Researcher: The target is a bacterial PTS EIIB type-2 domain-containing protein.

Target sequence: MAWEETPKPIFFERNTMSSIEAADVKKICLACEAGAGSSLMVKNSLIKKAKKAGLEVEIVHSPATQIPSDADIVVTHQGLAGVAKQSAPDNAVLIQYIMFMNDPSLNKLIKDLAEGNTITST

Starting binder: DNGLIRLFINWLKRMFGPGLNAEFERAERTLIRIAREVEDPREFKRRFARLARRMVRRVVAKGAASEKRAREILEDGMEVFADVIIELRNN

Folding the sequences together gives this model.
């Protein structure tokens, strides 16, 4: 009896977070819903910021149901995160945004890529 | 596309507050006219940039943002928006 300790509380939040080093990132996929012009705003903004930061990453745009198997980072609106998680490669890092322009998570992504930091799913 | 213009204008209204709604509604009508009437991509981008600069002056005059912040939102945002509209036209 004394050696059988009670397990940890039944509540245990499992925060499965993928991460990747900036130097290993080659392809970023913007996962979108079909026909969404706002996702083109996000794509074009990311490309401009990456270019300004001197980054050598490929940025592609795909439906959230058809994410390329070689995507290292998947960027998606938080409302599509569930769909994107089902379609994304198992080890891909997921970055969720709220604002189609000047989003803090996307700005942090570009900064971390430029600085050689570890990038963790949001 | 008029839906995307509305989305962009609504975003600008949120960034600067309701005191500038009338100014952004006029800007919306101007963007719709440019998108309808101007085919040349270079002239298109020039007109979008000119409108952005005008709106920066109005935002600053109303005290709704610093000049630096107004330029970041309006000039950079309008440049991205113009490139997206041109991209959509080429599809």
């Amino acid at each position: 009896m004394a050696w059988e300790e009670t397990p940890k509380p039944i509540f245990f939040e499992r925060n499965t977070m993928s991460s990747i080093e900036a130097a290993d990132v080659k392809k970023i996929c913007l996962a979108c819903e079909a026909g969404a012009g706002s996702s083109l705003m996000v794509k074009n903004s990311l490309i401009k910021k990456a270019k300004k930061a001197g980054l050598e990453v490929e940025i592609v745009h795909s439906p959230a149901t058809q994410i390329p198997s070689d995507a290292d980072i998947v960027v998606t609106h938080q409302g599509l995160a569930g769909v994107a998680k089902q379609s994304a490669p198992d080890n891909a890092v997921l970055i969720q945004y709220i604002m189609f322009m000047n989003d803090p998570s996307l700005n942090k992504l570009i900064k971390d890529l430029a600085e050689g930091n570890t990038i963790t799913s949001t | 596309d008029n839906g995307l213009i509305r989305l962009f204008i609504n975003w600008l209204k949120r960034m600067f507050g309701p005191g500038l709604n009338a100014e952004f509604e006029r800007a919306e009508r101007t963007l719709i006219r440019i998108a309808r009437e101007v085919e040349d991509p270079r002239e298109f981008k020039r007109r979008f940039a000119r409108l952005a600069r005008r709106m920066v002056r109005r935002v600053v005059a109303k005290g709704a943002a610093s000049e630096k912040r107004a330029r970041e939102i309006l000039e950079d945002g309008m440049e991205v928006f113009a490139d997206v509209i041109i991209e959509l036209r080429n599809n």

Modeller: The structures and binding effects are all computed rather than measured, and may be mistaken.

Researcher: How does swapping the binder's Leu7 to Val, Arg14 to Gln and Glu79 to Ala alter the interaction?

Modeller: The predicted interaction is greatly diminished. Val7 still meets the target's Phe100 but no longer reaches Ser38, and Ala79 gives up the salt bridge to the target's Lys48. Either loss could matter. Position 14 has no lasting contact with either side chain.

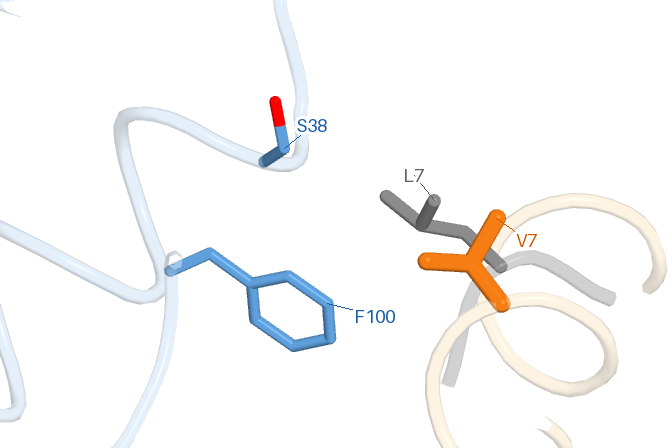
Leu7 to Val beside Ser38 and Phe100, with the old side chain gray, the new one orange and target residues blue. In every panel, a dashed line is a polar contact in that particular model; the discussion ignores those that don't recur across predictions.

Researcher: Does a variant with Leu4 to Ile, Glu79 to Ser and Val80 to Glu bind less well than the starting design?

Modeller: Yes, far less well in the prediction, which finds no reliable placement for it. Originally Leu4 rests on the target's Gly37, Glu79 pairs with Lys48, and Val80 nestles among Met41, Asn44, Ser45 and Met101. Putting a charge in that partly greasy site is plausibly costly.

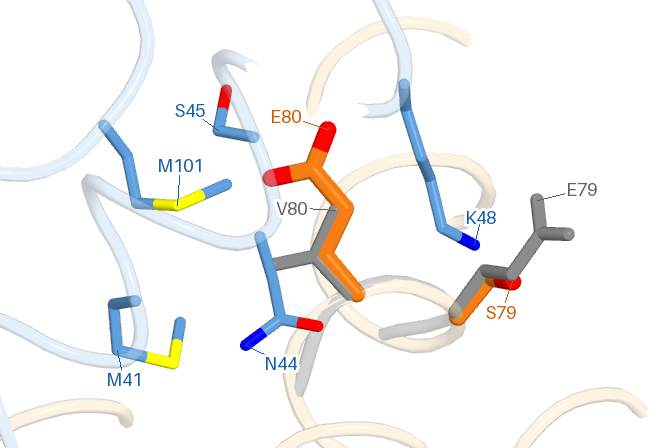
Val80 to Glu and Glu79 to Ser, laid onto the earlier pose near Met41, Asn44 and Lys48.

Researcher: Do Leu7 to Glu and Gly77 to Glu leave binding intact?

Modeller: No, they severely impair predicted binding. Glu77 gains a salt bridge to the target's Lys49 and leans on Met101, but Glu7 leaves Ser38 and only grazes Phe100. The new contacts apparently cannot make up for losing hydrophobic cover on that ring.

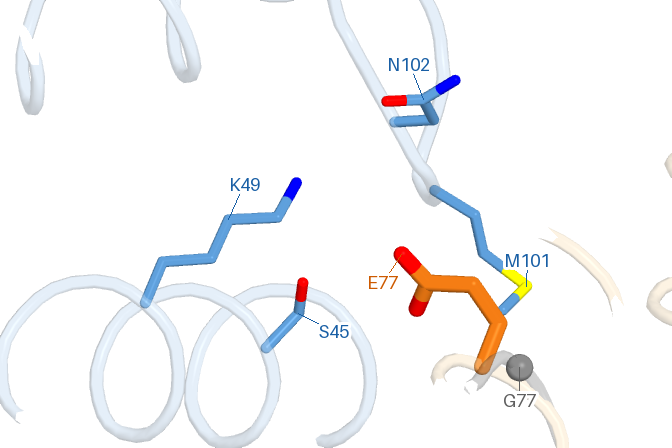
Gly77 to Glu near the target's Lys49 and Met101.

Researcher: Should Trp11 to Arg with Val84 to Thr count as a gain of binding?

Modeller: Yes, it gains predicted binding and becomes the current lead. Arg11 lies against the target's Phe100 and Met101 as tryptophan did, which its long aliphatic stem allows. Thr84, similar in shape to valine, stays against Leu40 and Met41 while adding a hydrogen bond to Asn44. The binder's Phe8 takes up contact with Met101 as Val80 loses it, and its Met15 reaches Asn102. The credit cannot be divided between the swaps.

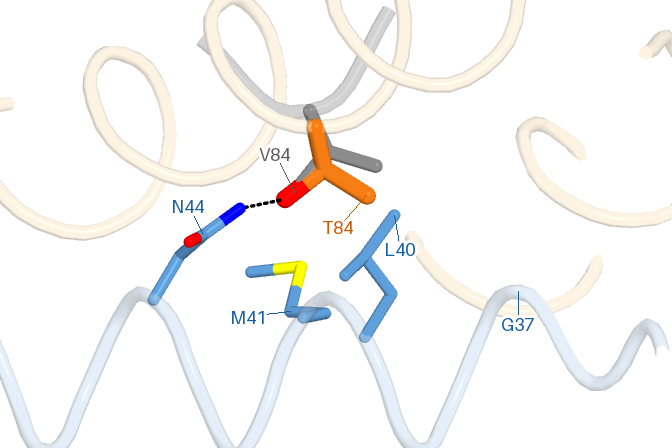
Val84 to Thr beside the target's Leu40, Met41 and Asn44.

Researcher: What happens to affinity with Phe8 to Trp, Met15 to Gln and Thr84 to Ala?

Modeller: Predicted affinity falls sharply, and the binder's position becomes uncertain. Tryptophan may be too bulky where Phe8 meets the target's Met41 and Met101, and alanine cannot make Thr84's hydrogen bond to Asn44. Met15's contact with Asn102 is also at stake.

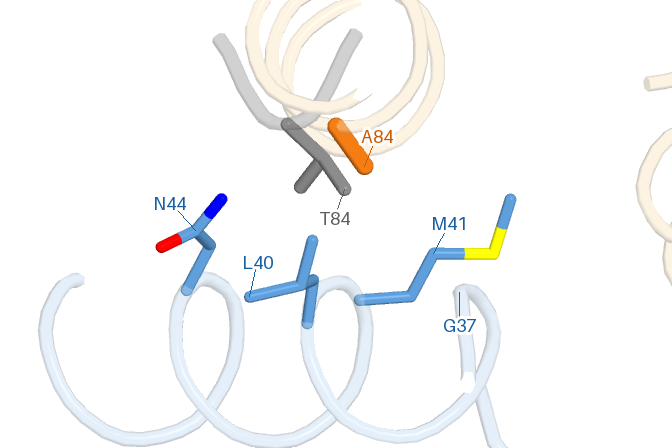
Thr84 to Ala beside the target's Leu40, Met41 and Asn44.

Researcher: How do Leu7 to Met, Lys68 to Asp and Gly77 to Asn change the interaction?

Modeller: The modelled interaction is enhanced, making this the current lead. Leu7 in the previous lead contacts only the target's Phe100, whereas flexible Met7 spans Ser38 too. Where glycine offered almost nothing, Asn77 rests on Met101 and hydrogen-bonds to Asn102. Position 68 stays off the interface, so the other swaps are the likelier contributors.

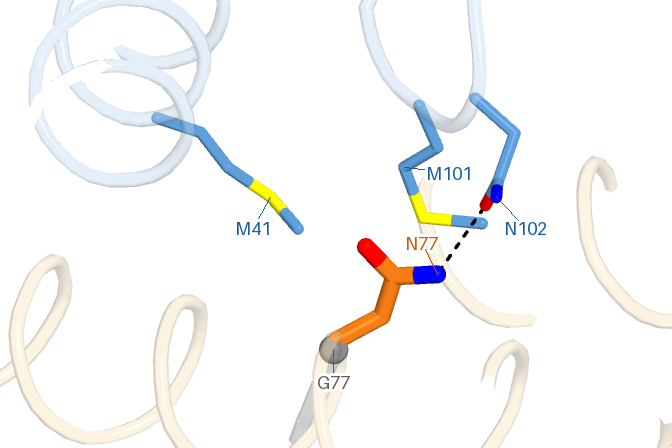
Gly77 to Asn near the target's Met101 and Asn102.

Researcher: With Phe8 to His and Glu79 to Asp, does it bind less well than the current lead?

Modeller: Yes, it is expected to bind much less well. Asp79 keeps the salt bridge to the target's Lys48, but the smaller, more polar His8 scarcely reaches Met41 and Met101. The binder's Met15 and Asn77 also lose their contacts with Asn102. That points toward position 8.

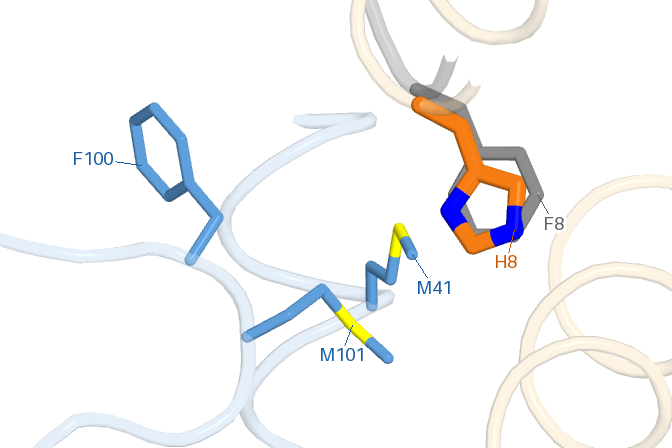
Phe8 to His near the target's Met41, Phe100 and Met101.

Researcher: Does binding survive Phe8 to Met, Ile73 to Lys and Thr84 to Glu?

Modeller: No, predicted binding is badly impaired, with no trustworthy bound arrangement. Ile73 has no regular target contact to lose. I suspect the removal of Phe8's ring from the target's methionines, or a charge replacing Thr84 against Leu40 and Met41.

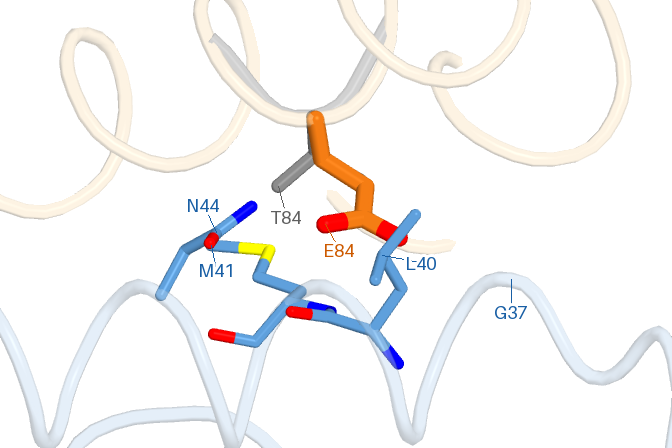
Thr84 to Glu, laid onto the earlier pose near the target's Leu40, Met41 and Asn44.

Researcher: Is Glu79 to Lys with Leu88 to Asp a gain-of-binding variant?

Modeller: No, the predicted loss is large. Lys79 cannot pair with the target's likewise positive Lys48, and Asp88 largely abandons the hydrophobic contact with Leu40. The binder's Asp76 also loses its packing against Lys48 and its salt bridge to Lys52.

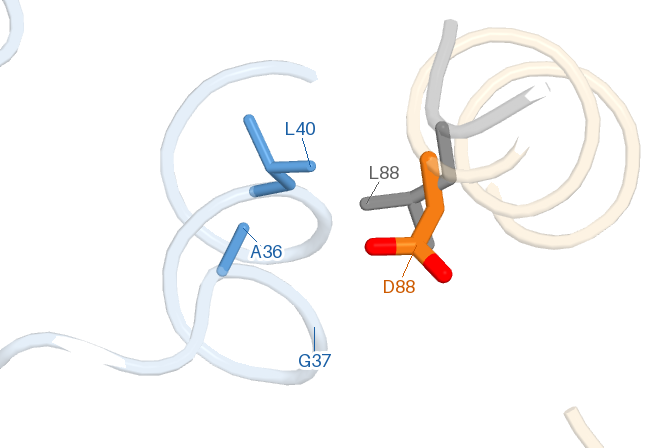
Leu88 to Asp near the target's Gly37 and Leu40.

Researcher: Where does affinity go with Ala35 to Thr, Glu79 to Asp and Phe81 to Leu?

Modeller: Computed affinity rises, and this becomes the current lead. Asp79 preserves the salt bridge to the target's Lys48, Leu81 takes over phenylalanine's contact with Met41, and position 35 remains off the interface. These contacts don't explain the gain. Still, Asp79 is evidently tolerated, which further implicates His8 in the earlier drop.

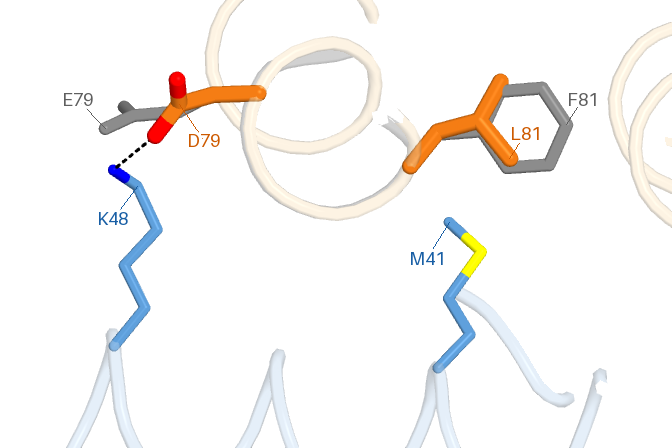
Glu79 to Asp and Phe81 to Leu beside the target's Lys48 and Met41.

Researcher: What do Asn77 to Gln and Val80 to Arg do to the interaction?

Modeller: They weaken it greatly in the prediction, leaving no dependable docking. Val80 fits against the target's Met41, Asn44, Ser45 and Lys48, where arginine probably brings crowding and repulsion. The longer Gln77 might also miss the hydrogen bond to Asn102.

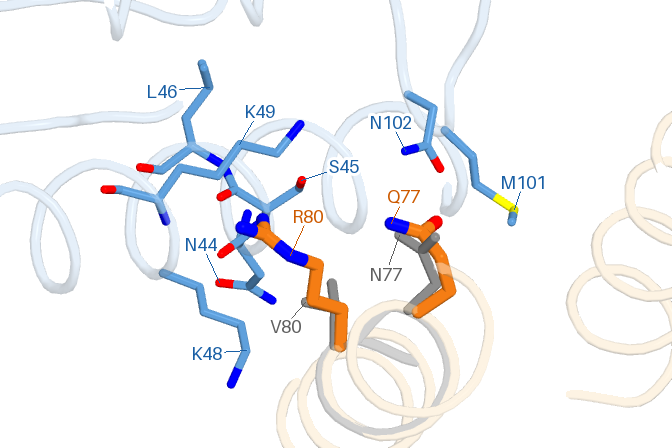
Val80 to Arg and Asn77 to Gln, laid onto the earlier pose near Asn44, Ser45, Lys48 and Asn102.

Researcher: Is binding weaker with Leu12 to Ala, Leu81 to Val and Glu87 to Tyr?

Modeller: Yes, predicted binding is far weaker. Tyr87 retains contact with the target's Leu40 but forfeits glutamate's salt bridge to Lys43 and hydrogen bond to Asn44, a likely cost. Val81 still meets Met41, though the binder's Phe8 no longer does. Position 12 only brushes Met101 either way.

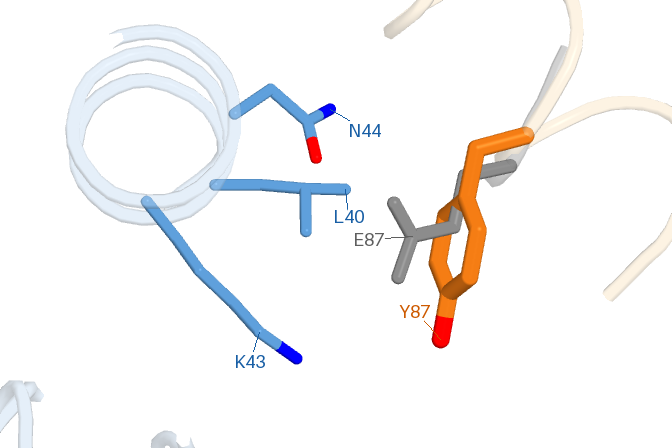
Glu87 to Tyr beside the target's Leu40, Lys43 and Asn44.

Researcher: Do Leu4 to Phe, Asp79 to Asn and Asp83 to Ser preserve binding?

Modeller: No, they impair modelled binding. Phe4 adds the target's Met41 to its contacts with Gly37 and Ser38, but Asn79 trades the Lys48 salt bridge for a hydrogen bond. Position 83 remains marginal to Asn44. Removing negative charge facing a lysine-rich helix may outweigh the extra packing.

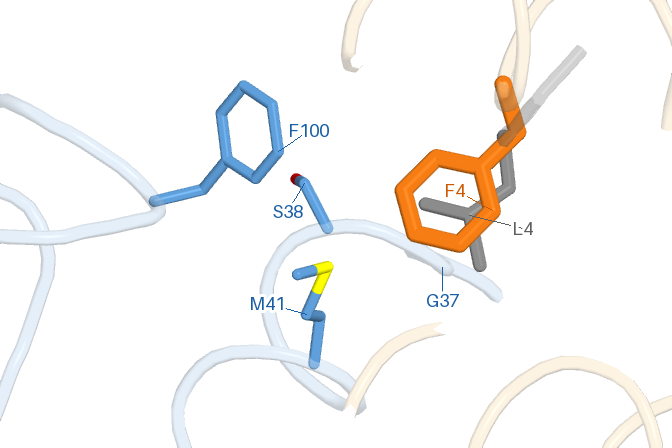
Leu4 to Phe near the target's Gly37, Ser38 and Met41.

Researcher: Do Leu12 to Ile, Asp76 to His and Glu87 to Arg bring a gain?

Modeller: No, the variant loses predicted binding. Ile12 makes fuller contact with the target's Met101, and His76 hydrogen-bonds to Ser45 while lying against Lys48 and Lys49. However, the salt bridges to Lys52 and Lys43 disappear, and Arg87 sits near Lys43's like charge. A new bridge from the binder's Asp83 to Lys48 seems insufficient compensation.

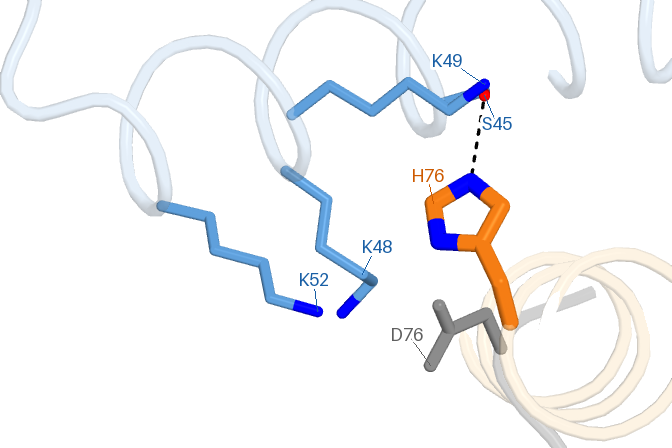
Asp76 to His near the target's Ser45, Lys48, Lys49 and Lys52.

Researcher: How does affinity respond to Met7 to Leu, Arg11 to Tyr and Thr84 to Val?

Modeller: Expected affinity falls steeply. Leu7 loses the target's Ser38, Tyr11 loses arginine's contact with Met99, and Val84 touches Asn44 without hydrogen-bonding to it. The binder's Phe8 also slips off Met41, so the cause may be spread across the interface.

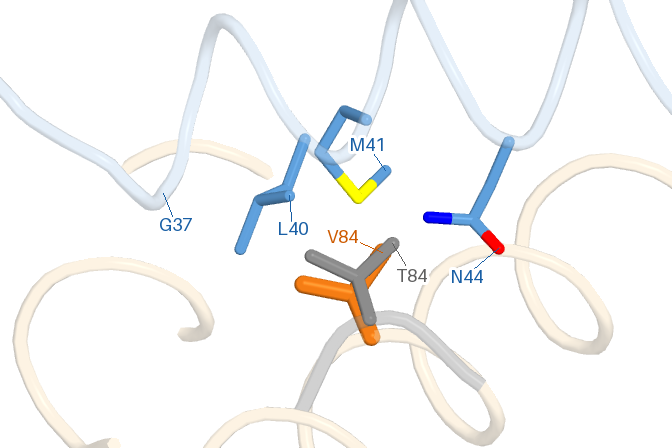
Thr84 to Val beside the target's Leu40, Met41 and Asn44.

Researcher: What effect do Asn77 to Tyr and Asp79 to Thr have on the interaction?

Modeller: They leave the predicted interaction about the same, and the current lead stays. Tyr77 spreads across the target's Met41, Ser45, Met101 and Asn102, hydrogen-bonding to Lys49 and the Asn102 backbone. Meanwhile Thr79 loses the Lys48 salt bridge, and the binder's Arg11 leaves Phe100. Gains and losses may cancel.

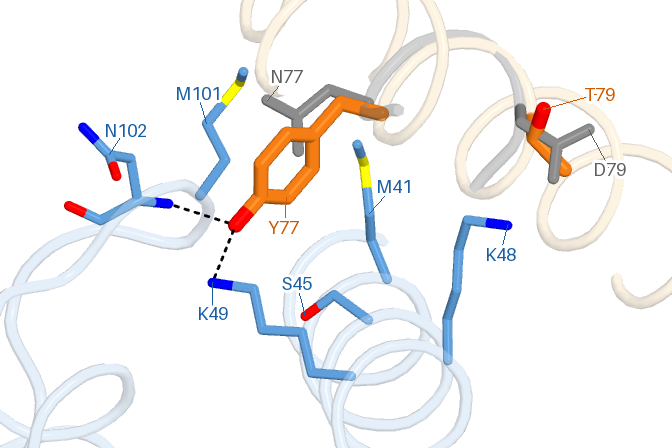
Asn77 to Tyr and Asp79 to Thr near the target's Lys48, Lys49, Met101 and Asn102.

Researcher: Does Arg11 to Tyr with Thr84 to Val, keeping Met7, bind less well?

Modeller: Yes, much less well by prediction. Tyr11 hydrogen-bonds to the target's Asn102 but leaves Met99 and Phe100, while Val84 again lacks the hydrogen bond to Asn44. This pair is therefore enough for a large drop without Leu7, although their individual shares remain unknown.

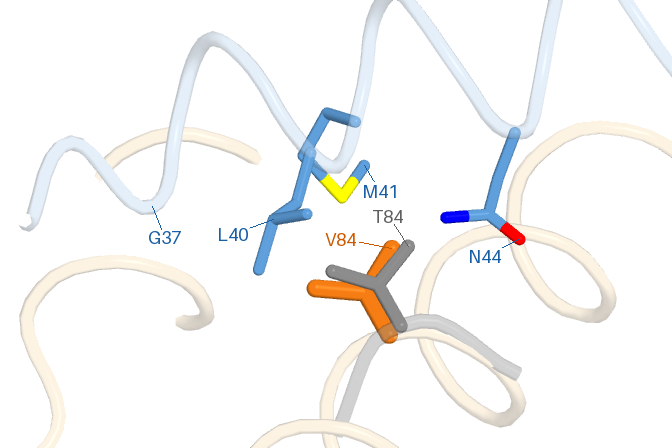
Thr84 to Val near the target's Gly37, Leu40, Met41 and Asn44.

Researcher: Which design comes out best, and what does this target want?

Modeller: The best carries Met7, Arg11, Thr35, Asp68, Asn77, Asp79, Leu81 and Thr84. It is predicted to bind far better than the start, with a confidently modelled interface.

Final binder: DNGLIRMFINRLKRMFGPGLNAEFERAERTLIRITREVEDPREFKRRFARLARRMVRRVVAKGAASEDRAREILEDNMDVLADTIIELRNN

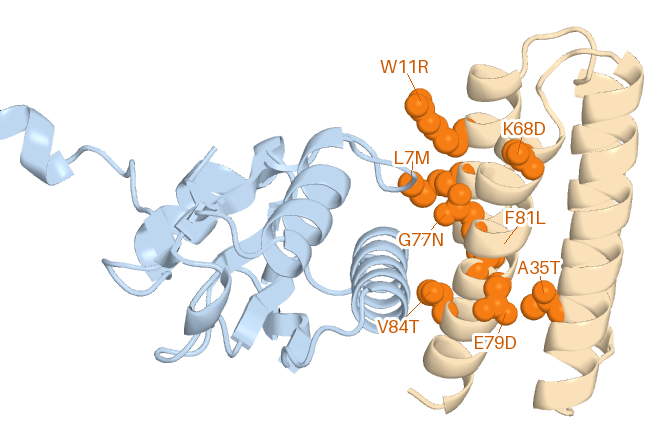
The final complex, with the target pale blue, the binder pale orange and side chains that differ from the start as orange spheres.

Modeller: The predictions favor a hydrophobic center with polar partners around it. On the binder's first helix, Leu4 and Met7 cover the target's Gly37, Ser38 and Phe100, Phe8 spans Met41 and Met101, and the long Arg11 lies along Met99 to Met101. On its fourth helix, compact Val80 and hydrophobic Leu81 and Leu88 cover Met41 and Leu40. Thr84 combines packing with a hydrogen bond to the target's Asn44, and Asn77 does likewise at Met101 and Asn102. Acidic binder residues at 76, 79 and 87 meet the target's Lys52, Lys48 and Lys43.

The predictions argue against charges at binder positions 7, 80, 84 and 88, replacing Phe8, or stripping out those acids without compensation. Because the swaps come in groups, each single-position preference remains an inference.